# A nanobody against a Geomicrobium acetyltransferase

The target was a GNAT-family acetyltransferase from Geomicrobium.

Target sequence: MEIRQARMGDEKPMSYLITQLGYPTSIEQMKERFEQIHSHSDYRTWLAFVDEEVVGLIAAVKSYFYEKDGEYVRIVAFVVDGEHRGQGVGRRLMQRAEDWATSIGAFTMALNSGANEERTNAHEYYKKAGFLETNVGFTKSMK

Starting nanobody, numbered sequentially along the chain: QVQLVESGGGLVQPGRSLRLSCAASGYTLSEKYVAWYRQAPGKQRELVASITSGGSTNYADSVKGRFTISRDNGKNTVYLQMNSLKPEDTAVYYCNVIRAVYWGQGTQVTVSS

This is the structural model for those sequences.
């Protein structure tokens, strides 16, 4: 298993994984979104490979606190291919995101659990990974 | 190293049929989620048909009822049977494993009077 940063040209397997996450996404849609994301130095996206196939994705963004000094990292997408779960893919992707966070001096990692995966399994995974359930998230459409 | 080779394209008249083949070397297709894509001149690549490892198929609306994707695991080959071809089906056709990043050279299909 190898992990590397995503780059332009990776959109096909990325679109498949985002669709598997529950957000139907074409290759063209993924390319347009990733062009924007990839152009920002605060974003990082990592892909896990097994036998030249992408089997997982984690995406993170550097953010700033208002209430104290410094930076933190928010996980904004995290998906493992259903046929590759239980093989440590998610753990290795999370470790890579944590390594990046510590390398930039960020020691807080946050996420909102809004993935359309198994609710119970996702919450148990994050708890085992050291996340605390401390906040309630709200979303408002302005359309 | 994975190599997928598309073949079976050509020039045909409207209403005729073609069968495209996707053969792999150094790679076993029987357990893979395989798709055919196409790209017309000046357009983006679009998904045409897909087949899962379990044999479930999906089709673009523009080809439903005319195109059939199938797999022959004994020959390590995926096929696209294209019936009732229209000028709008003119494109380069690509066979791919959905989770892979690579693209082959494709095979040209031209439907013209």
């Amino acid at each position: 298993m190898e992990i590397r940063q995503a780059r332009m040209g990776d959109e096909k397997p990325m679109s498949y994984l985002i669709t598997q996450l529950g957000y139907p996404t074409s290759i063209e849609q993924m390319k347009e979104r990733f062009e924007q994301i990839h152009s920002h130095s605060d974003y990082r996206t990592w892909l896990a490979f097994v036998d030249e196939e992408v089997v997982g994705l984690i995406a993170a963004v550097k953010s700033y606190f208002y209430e104290k000094d410094g930076e933190y990292v928010r996980i904004v997408a995290f998906v493992v291919d259903g046929e590759h779960r239980g093989q440590g893919v998610g753990r290795r992707l999370m470790q890579r995101a944590e390594d990046w966070a510590t390398s930039i001096g960020a020691f807080t990692m946050a996420l909102n659990s809004g993935a359309n995966e198994e609710r119970t399994n996702a919450h148990e995974y994050y708890k085992k990974a050291g996340f605390l359930e401390t906040n309630v998230g709200f979303t408002k459409s302005m359309k | 190293q994975v190599q997928l080779v598309e073949s079976g394209g050509g020039l045909v008249q409207p209403g005729r049929s073609l069968r495209l083949s996707c053969a792999a070397s150094g790679y076993t297709l029987s357990e893979k989620y395989v798709a055919w894509y196409r790209q017309a001149p000046g357009k983006q690549r679009e998904l045409v048909a897909s087949i899962t490892s379990g044999g479930s198929t999906n089709y673009a609306d523009s080809v439903k009822g005319r195109f059939t994707i199938s797999r022959d695991n004994g020959k390590n080959t995926v096929y696209l049977q294209m019936n009732s071809l229209k000028p709008e089906d003119t494109a380069v056709y690509y066979c791919n494993v959905i989770r892979a990043v690579y693209w082959g050279q494709g095979t040209q299909v031209t439907v013209s009077s």

Every structure and binding outcome here came from prediction, and none was measured.

## CDR1 and CDR3 along the target's surface

We began in CDR1 with Y33H, and computed binding stayed about level. The binder's Tyr33 had rested against the target's Tyr16, whereas histidine touched and hydrogen-bonded to the target's Glu83. One contact apparently made up for the other. The starting design remained our reference, the best design so far.

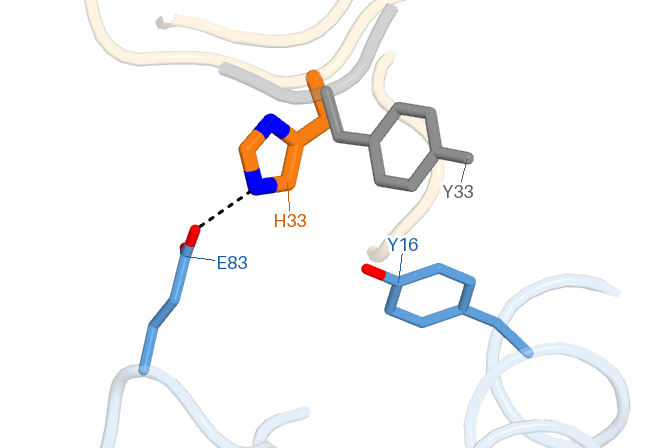
Y33H beside the target's Tyr16 and Glu83, with the old side chain in gray, the new one in orange and target residues in blue. These views use one predicted model apiece and draw its polar contacts as dashes; a bond that most other predictions lack is treated as absent in the text.

Next came V101H in CDR3, which was predicted to bind far more weakly. Valine had nestled against the target's Asp10 and Pro13, and with histidine the complex could not be modelled reliably. A larger, more polar ring may have fitted poorly there, so valine stayed.

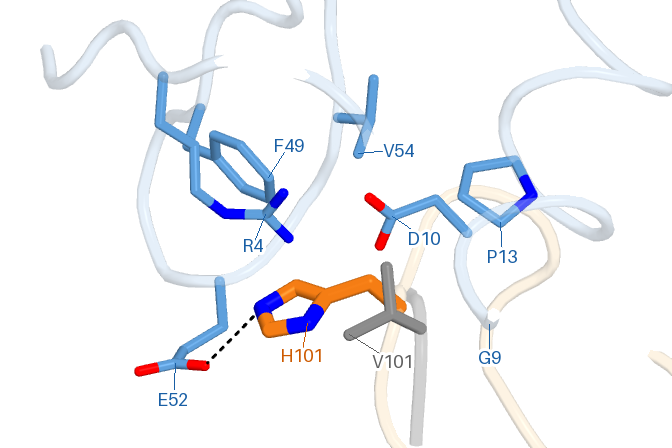
V101H among target residues including Asp10, Pro13, Phe49 and Val54.

With Y33F+I98F, predicted affinity was much lower. Both original residues had touched the target's Tyr16, and Ile98 had also made a backbone hydrogen bond to the target's Lys12. The variant gave no dependable structure, and we could not divide the blame between its substitutions.

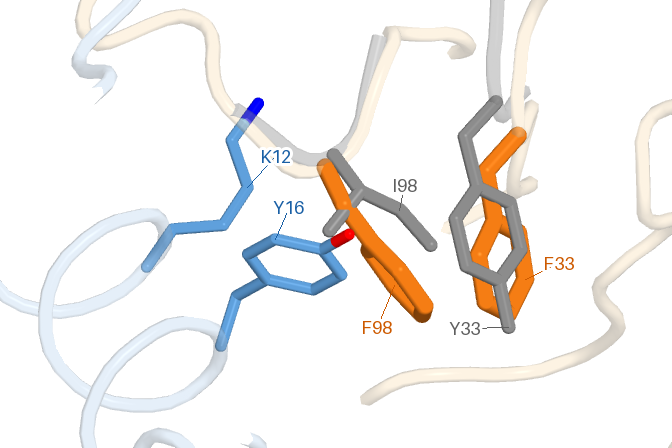
Y33F+I98F with the target's Lys12 and Tyr16.

R99K left computed binding essentially unchanged. Arg99, in CDR3, had formed salt bridges with the target's Glu53, Asp81 and Glu83, leaned on Tyr16, and paired its backbone with that of Val54. Lysine preserved all of this, suggesting that either long, positive side chain suited this acidic patch. The reference kept arginine.

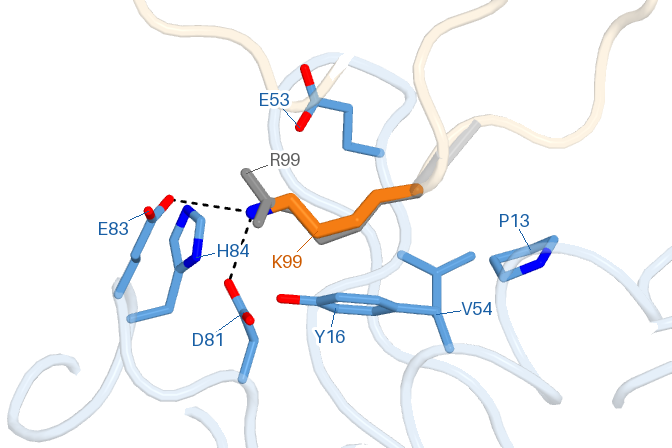
R99K with target residues including Tyr16, Glu53, Val54, Asp81 and Glu83.

V97W+I98M was computed to be strongly unfavorable. These CDR3 neighbors had both hydrogen-bonded to the target's Lys12 through their backbones, while their side chains met its Glu53 and Tyr16, respectively. No trustworthy placement emerged for the variant. Extra bulk could have disturbed the loop, though neither substitution was isolated.

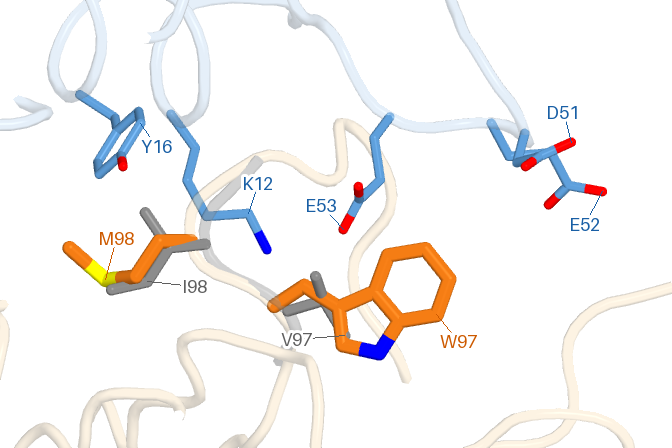
V97W+I98M near the target's Lys12, Tyr16 and Glu53.

Back in CDR1, K32N made computed binding go down. The binder's Lys32 had lain against the target's Glu53 and formed a salt bridge with it, while asparagine offered only a hydrogen bond. The shorter, neutral amide was probably a poorer partner for a carboxylate, and lysine stayed.

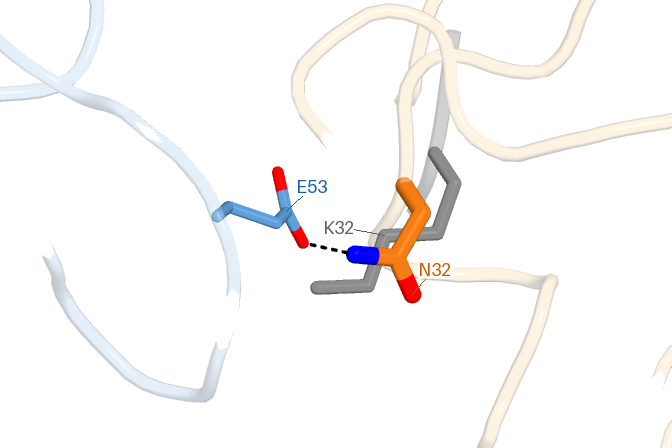
K32N next to the target's Glu53.

For N96D+I98Y, predicted affinity fell steeply. The side chain of Asn96, at the base of CDR3, had touched and hydrogen-bonded to the target's Lys12, and Ile98 had contacted both Lys12 and Tyr16. An aspartate near a lysine looks attractive on paper, but this pair yielded no reliable complex in which to examine the idea.

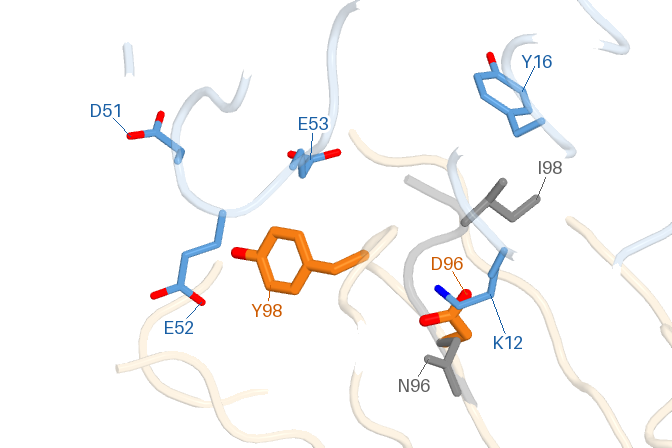
N96D+I98Y laid onto the earlier design's pose, near the target's Lys12, Tyr16 and Glu53.

Y33L was predicted to bind about as tightly as the reference. Leucine took over the tyrosine's contact with the target's Tyr16, so that contact evidently needed neither an aromatic ring nor a hydroxyl. With nothing gained, we kept Tyr33.

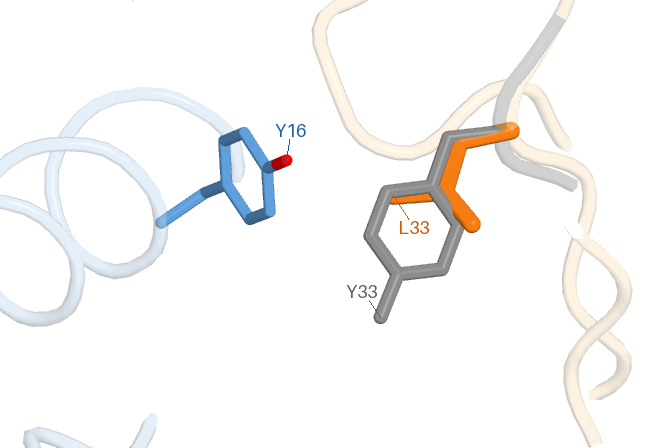
Y33L beside the target's Tyr16.

The pair V97H+R99K was computed to be unfavorable. His97 retained valine's contacts and added a hydrogen bond to the target's Glu53. However, Lys99 no longer reached that glutamate, and the binder's Ile98 lost its backbone bond to Lys12. Since R99K alone had been neutral, histidine was the likelier cause, perhaps competing with the lysine for Glu53. A new hydrogen bond can come at its neighbors' expense.

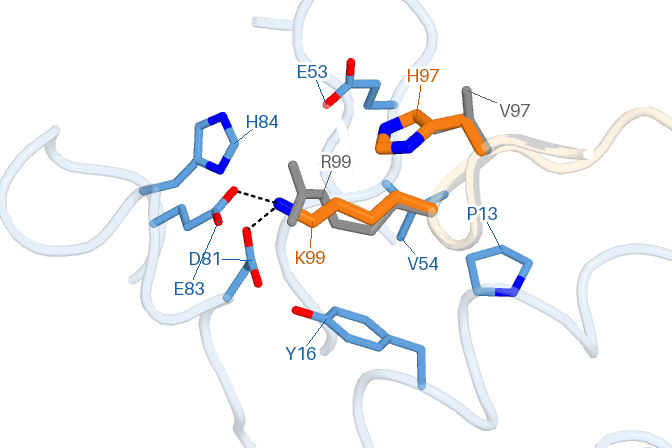
V97H+R99K with target residues including Tyr16, Glu53, Asp81 and Glu83.

## CDR3 around the target's Lys12

Y33I+N96W sent computed binding sharply down. It replaced the tyrosine beside the target's Tyr16 and the asparagine bonded to its Lys12, and the resulting model was too uncertain to read. Position 33 had tolerated other residues, which made the bulky tryptophan the natural suspect, though that remained a guess.

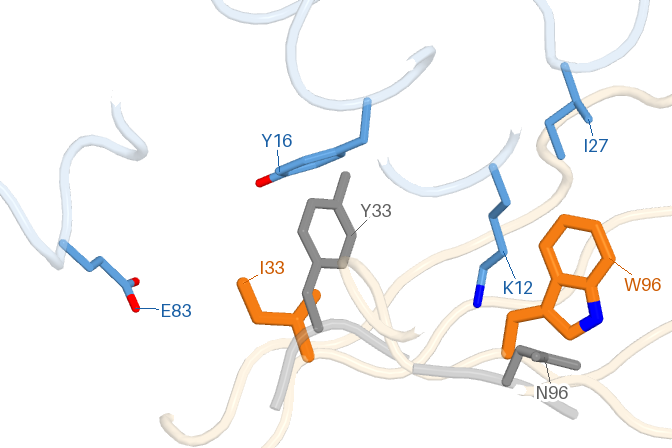
Y33I+N96W with the target's Lys12, Tyr16, Ile27 and Glu83.

N96G+I98V was predicted to bind more tightly. Gly96 gave up the asparagine's hydrogen bond and only grazed the target's Lys12. Val98 still met Tyr16 but lacked isoleucine's backbone bond to Lys12, while farther along the binder, Tyr102 gained one. Smaller residues may have let CDR3 settle differently around the lysine, although neither could be credited alone. Both were carried forward in the new reference.

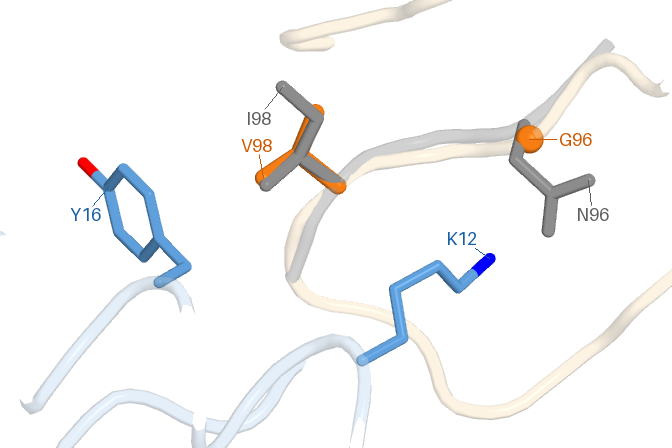
N96G+I98V with the target's Lys12 and Tyr16.

On that background, Y33R+A100G produced no clear change in predicted affinity. Arg33 scarcely reached the target's Tyr16, and Gly100 kept alanine's backbone bond to Lys12. Elsewhere, the binder's Tyr27 picked up a contact with Glu52, and its Lys32 switched salt-bridge partners from Glu53 to Asp51, also bonding to that aspartate's backbone. Gains and losses seemed to cancel, and neither substitution was kept.

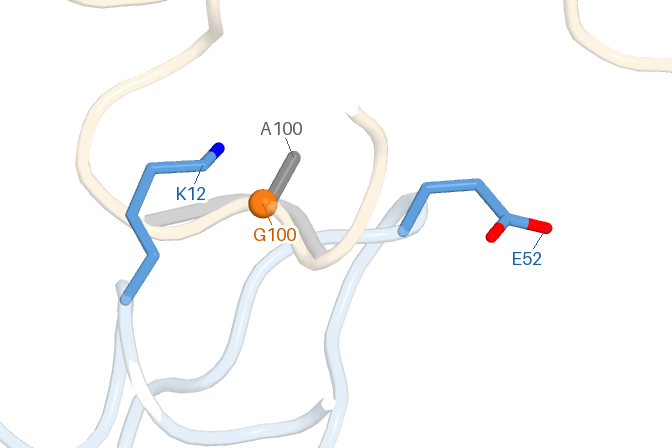
The A100G substitution with the target's Lys12 and Glu52.

With A100M, computed binding went up. Methionine preserved the backbone bond to the target's Lys12 and extended along Glu52 and Glu53, although the binder's Val97 lost touch with Glu53. Glutamates have nonpolar carbons beneath their charged tips, and a long, flexible side chain could plausibly cover surface that alanine had left bare. Met100 joined Gly96 and Val98 in the reference.

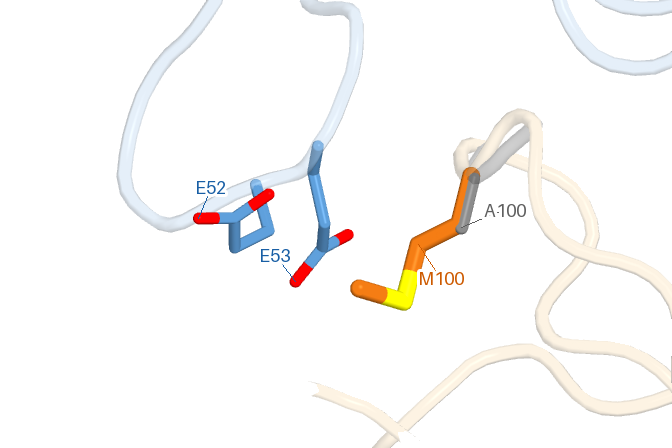
A100M beside the target's Glu52 and Glu53.

## The target's Tyr16 and the neighboring acidic patch

V98M+R99V was predicted to bind much more weakly. Val98 had touched the target's Tyr16, and Arg99 had held the salt bridges to Glu53, Asp81 and Glu83. The variant could not be placed with any certainty. Valine cannot form those bridges, which offered a likely reason, but Met98 may also have contributed.

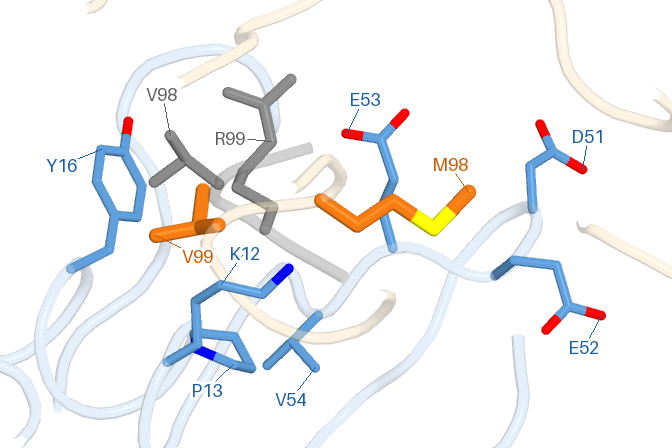
V98M+R99V laid onto the earlier design's pose, near the target's Lys12, Tyr16, Glu53 and Val54.

V98Y on its own was computed to be highly unfavorable. Tyrosine still touched the target's Tyr16, but the damage appeared elsewhere. The binder's Ser53, in CDR2, lost a hydrogen bond to the target's Glu83, Arg99 eased away from Asp81 while keeping its salt bridge, and Met100 lost contact with Glu52. The ring probably nudged the binder out of place, in keeping with the earlier poor predictions for pairs that put phenylalanine, methionine or tyrosine here.

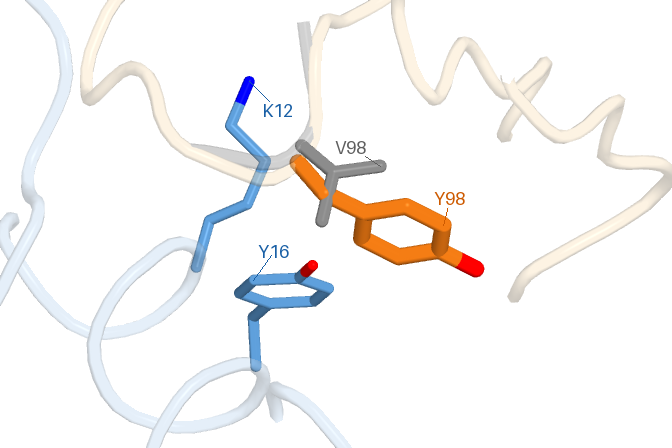
V98Y with the target's Lys12 and Tyr16.

Predicted affinity was also far lower for R99E, and no credible complex was obtained. Where arginine had bridged to the target's Glu53, Asp81 and Glu83, glutamate would have brought negative charge into an already negative patch. Repulsion and the loss of those bridges were the likely explanation, consistent with lysine having been tolerated.

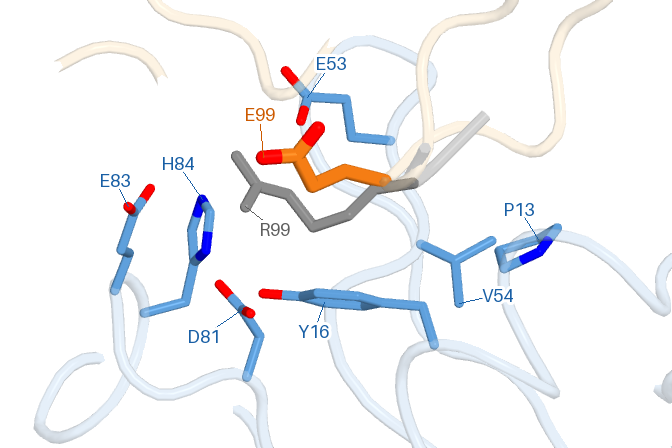
R99E laid onto the earlier design's pose, near the target's Glu53, Asp81 and Glu83.

We then revisited Y33H on the current reference, and computed binding again held steady. This time histidine stayed against the target's Tyr16, just as tyrosine had. Its contacts differed between the two backgrounds with little effect on the outcome, and Tyr33 remained.

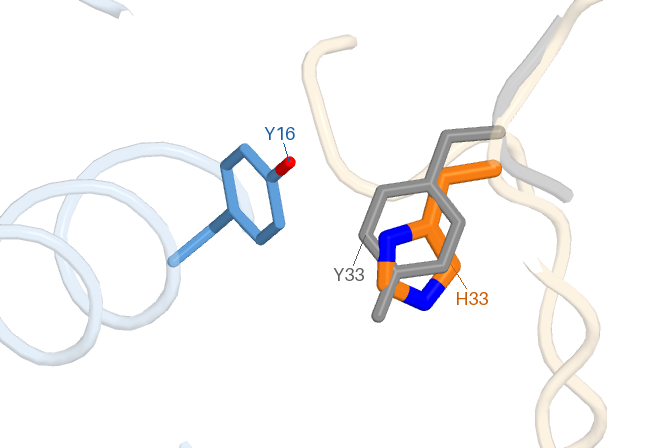
Y33H beside the target's Tyr16.

## The whole interface

The best design overall carried N96G+I98V+A100M. Its predicted affinity was much higher than that of the starting nanobody, although the modelled interface was only moderately confident.

Final sequence: QVQLVESGGGLVQPGRSLRLSCAASGYTLSEKYVAWYRQAPGKQRELVASITSGGSTNYADSVKGRFTISRDNGKNTVYLQMNSLKPEDTAVYYCGVVRMVYWGQGTQVTVSS

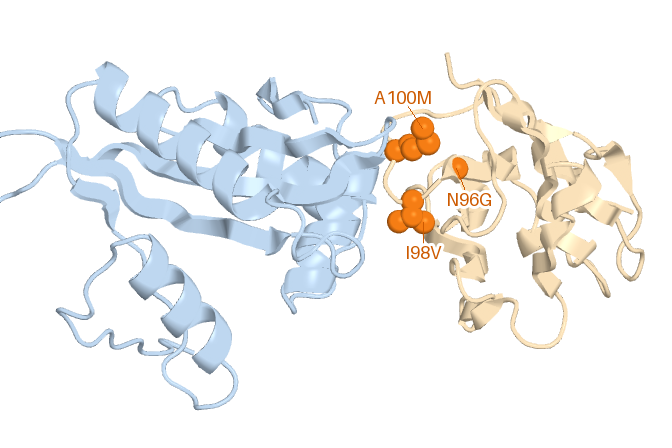
The whole final complex, with the target in pale blue, the binder in pale orange and the side chains that differ from the start as orange spheres.

So what did this target want from a binder? The predictions favored positive charge facing its acidic residues: arginine or lysine at binder position 99, toward Glu53, Asp81 and Glu83, and lysine at position 32, toward Glu53. They also favored a CDR3 that held the target's Lys12 through backbone hydrogen bonds, made in the final model by Val97, Met100 and Tyr102. The binder's framework residues Tyr37 and Trp103 rested against the target's Lys12 and Ile27, but were never varied.

Within CDR3, the predictions favored the small pair Gly96 and Val98, the latter against the target's Tyr16, along with compact valines at 97 and 101 and a longer methionine at 100 to cover Glu52 and Glu53. Position 33 was forgiving, with tyrosine, histidine and leucine faring alike. The changes they argued against most clearly were a negative charge at 99, a neutral asparagine at 32, tyrosine at 98 and histidine at 101. Bulky residues at 96 and 97 also fared poorly, though these were only tried alongside other substitutions.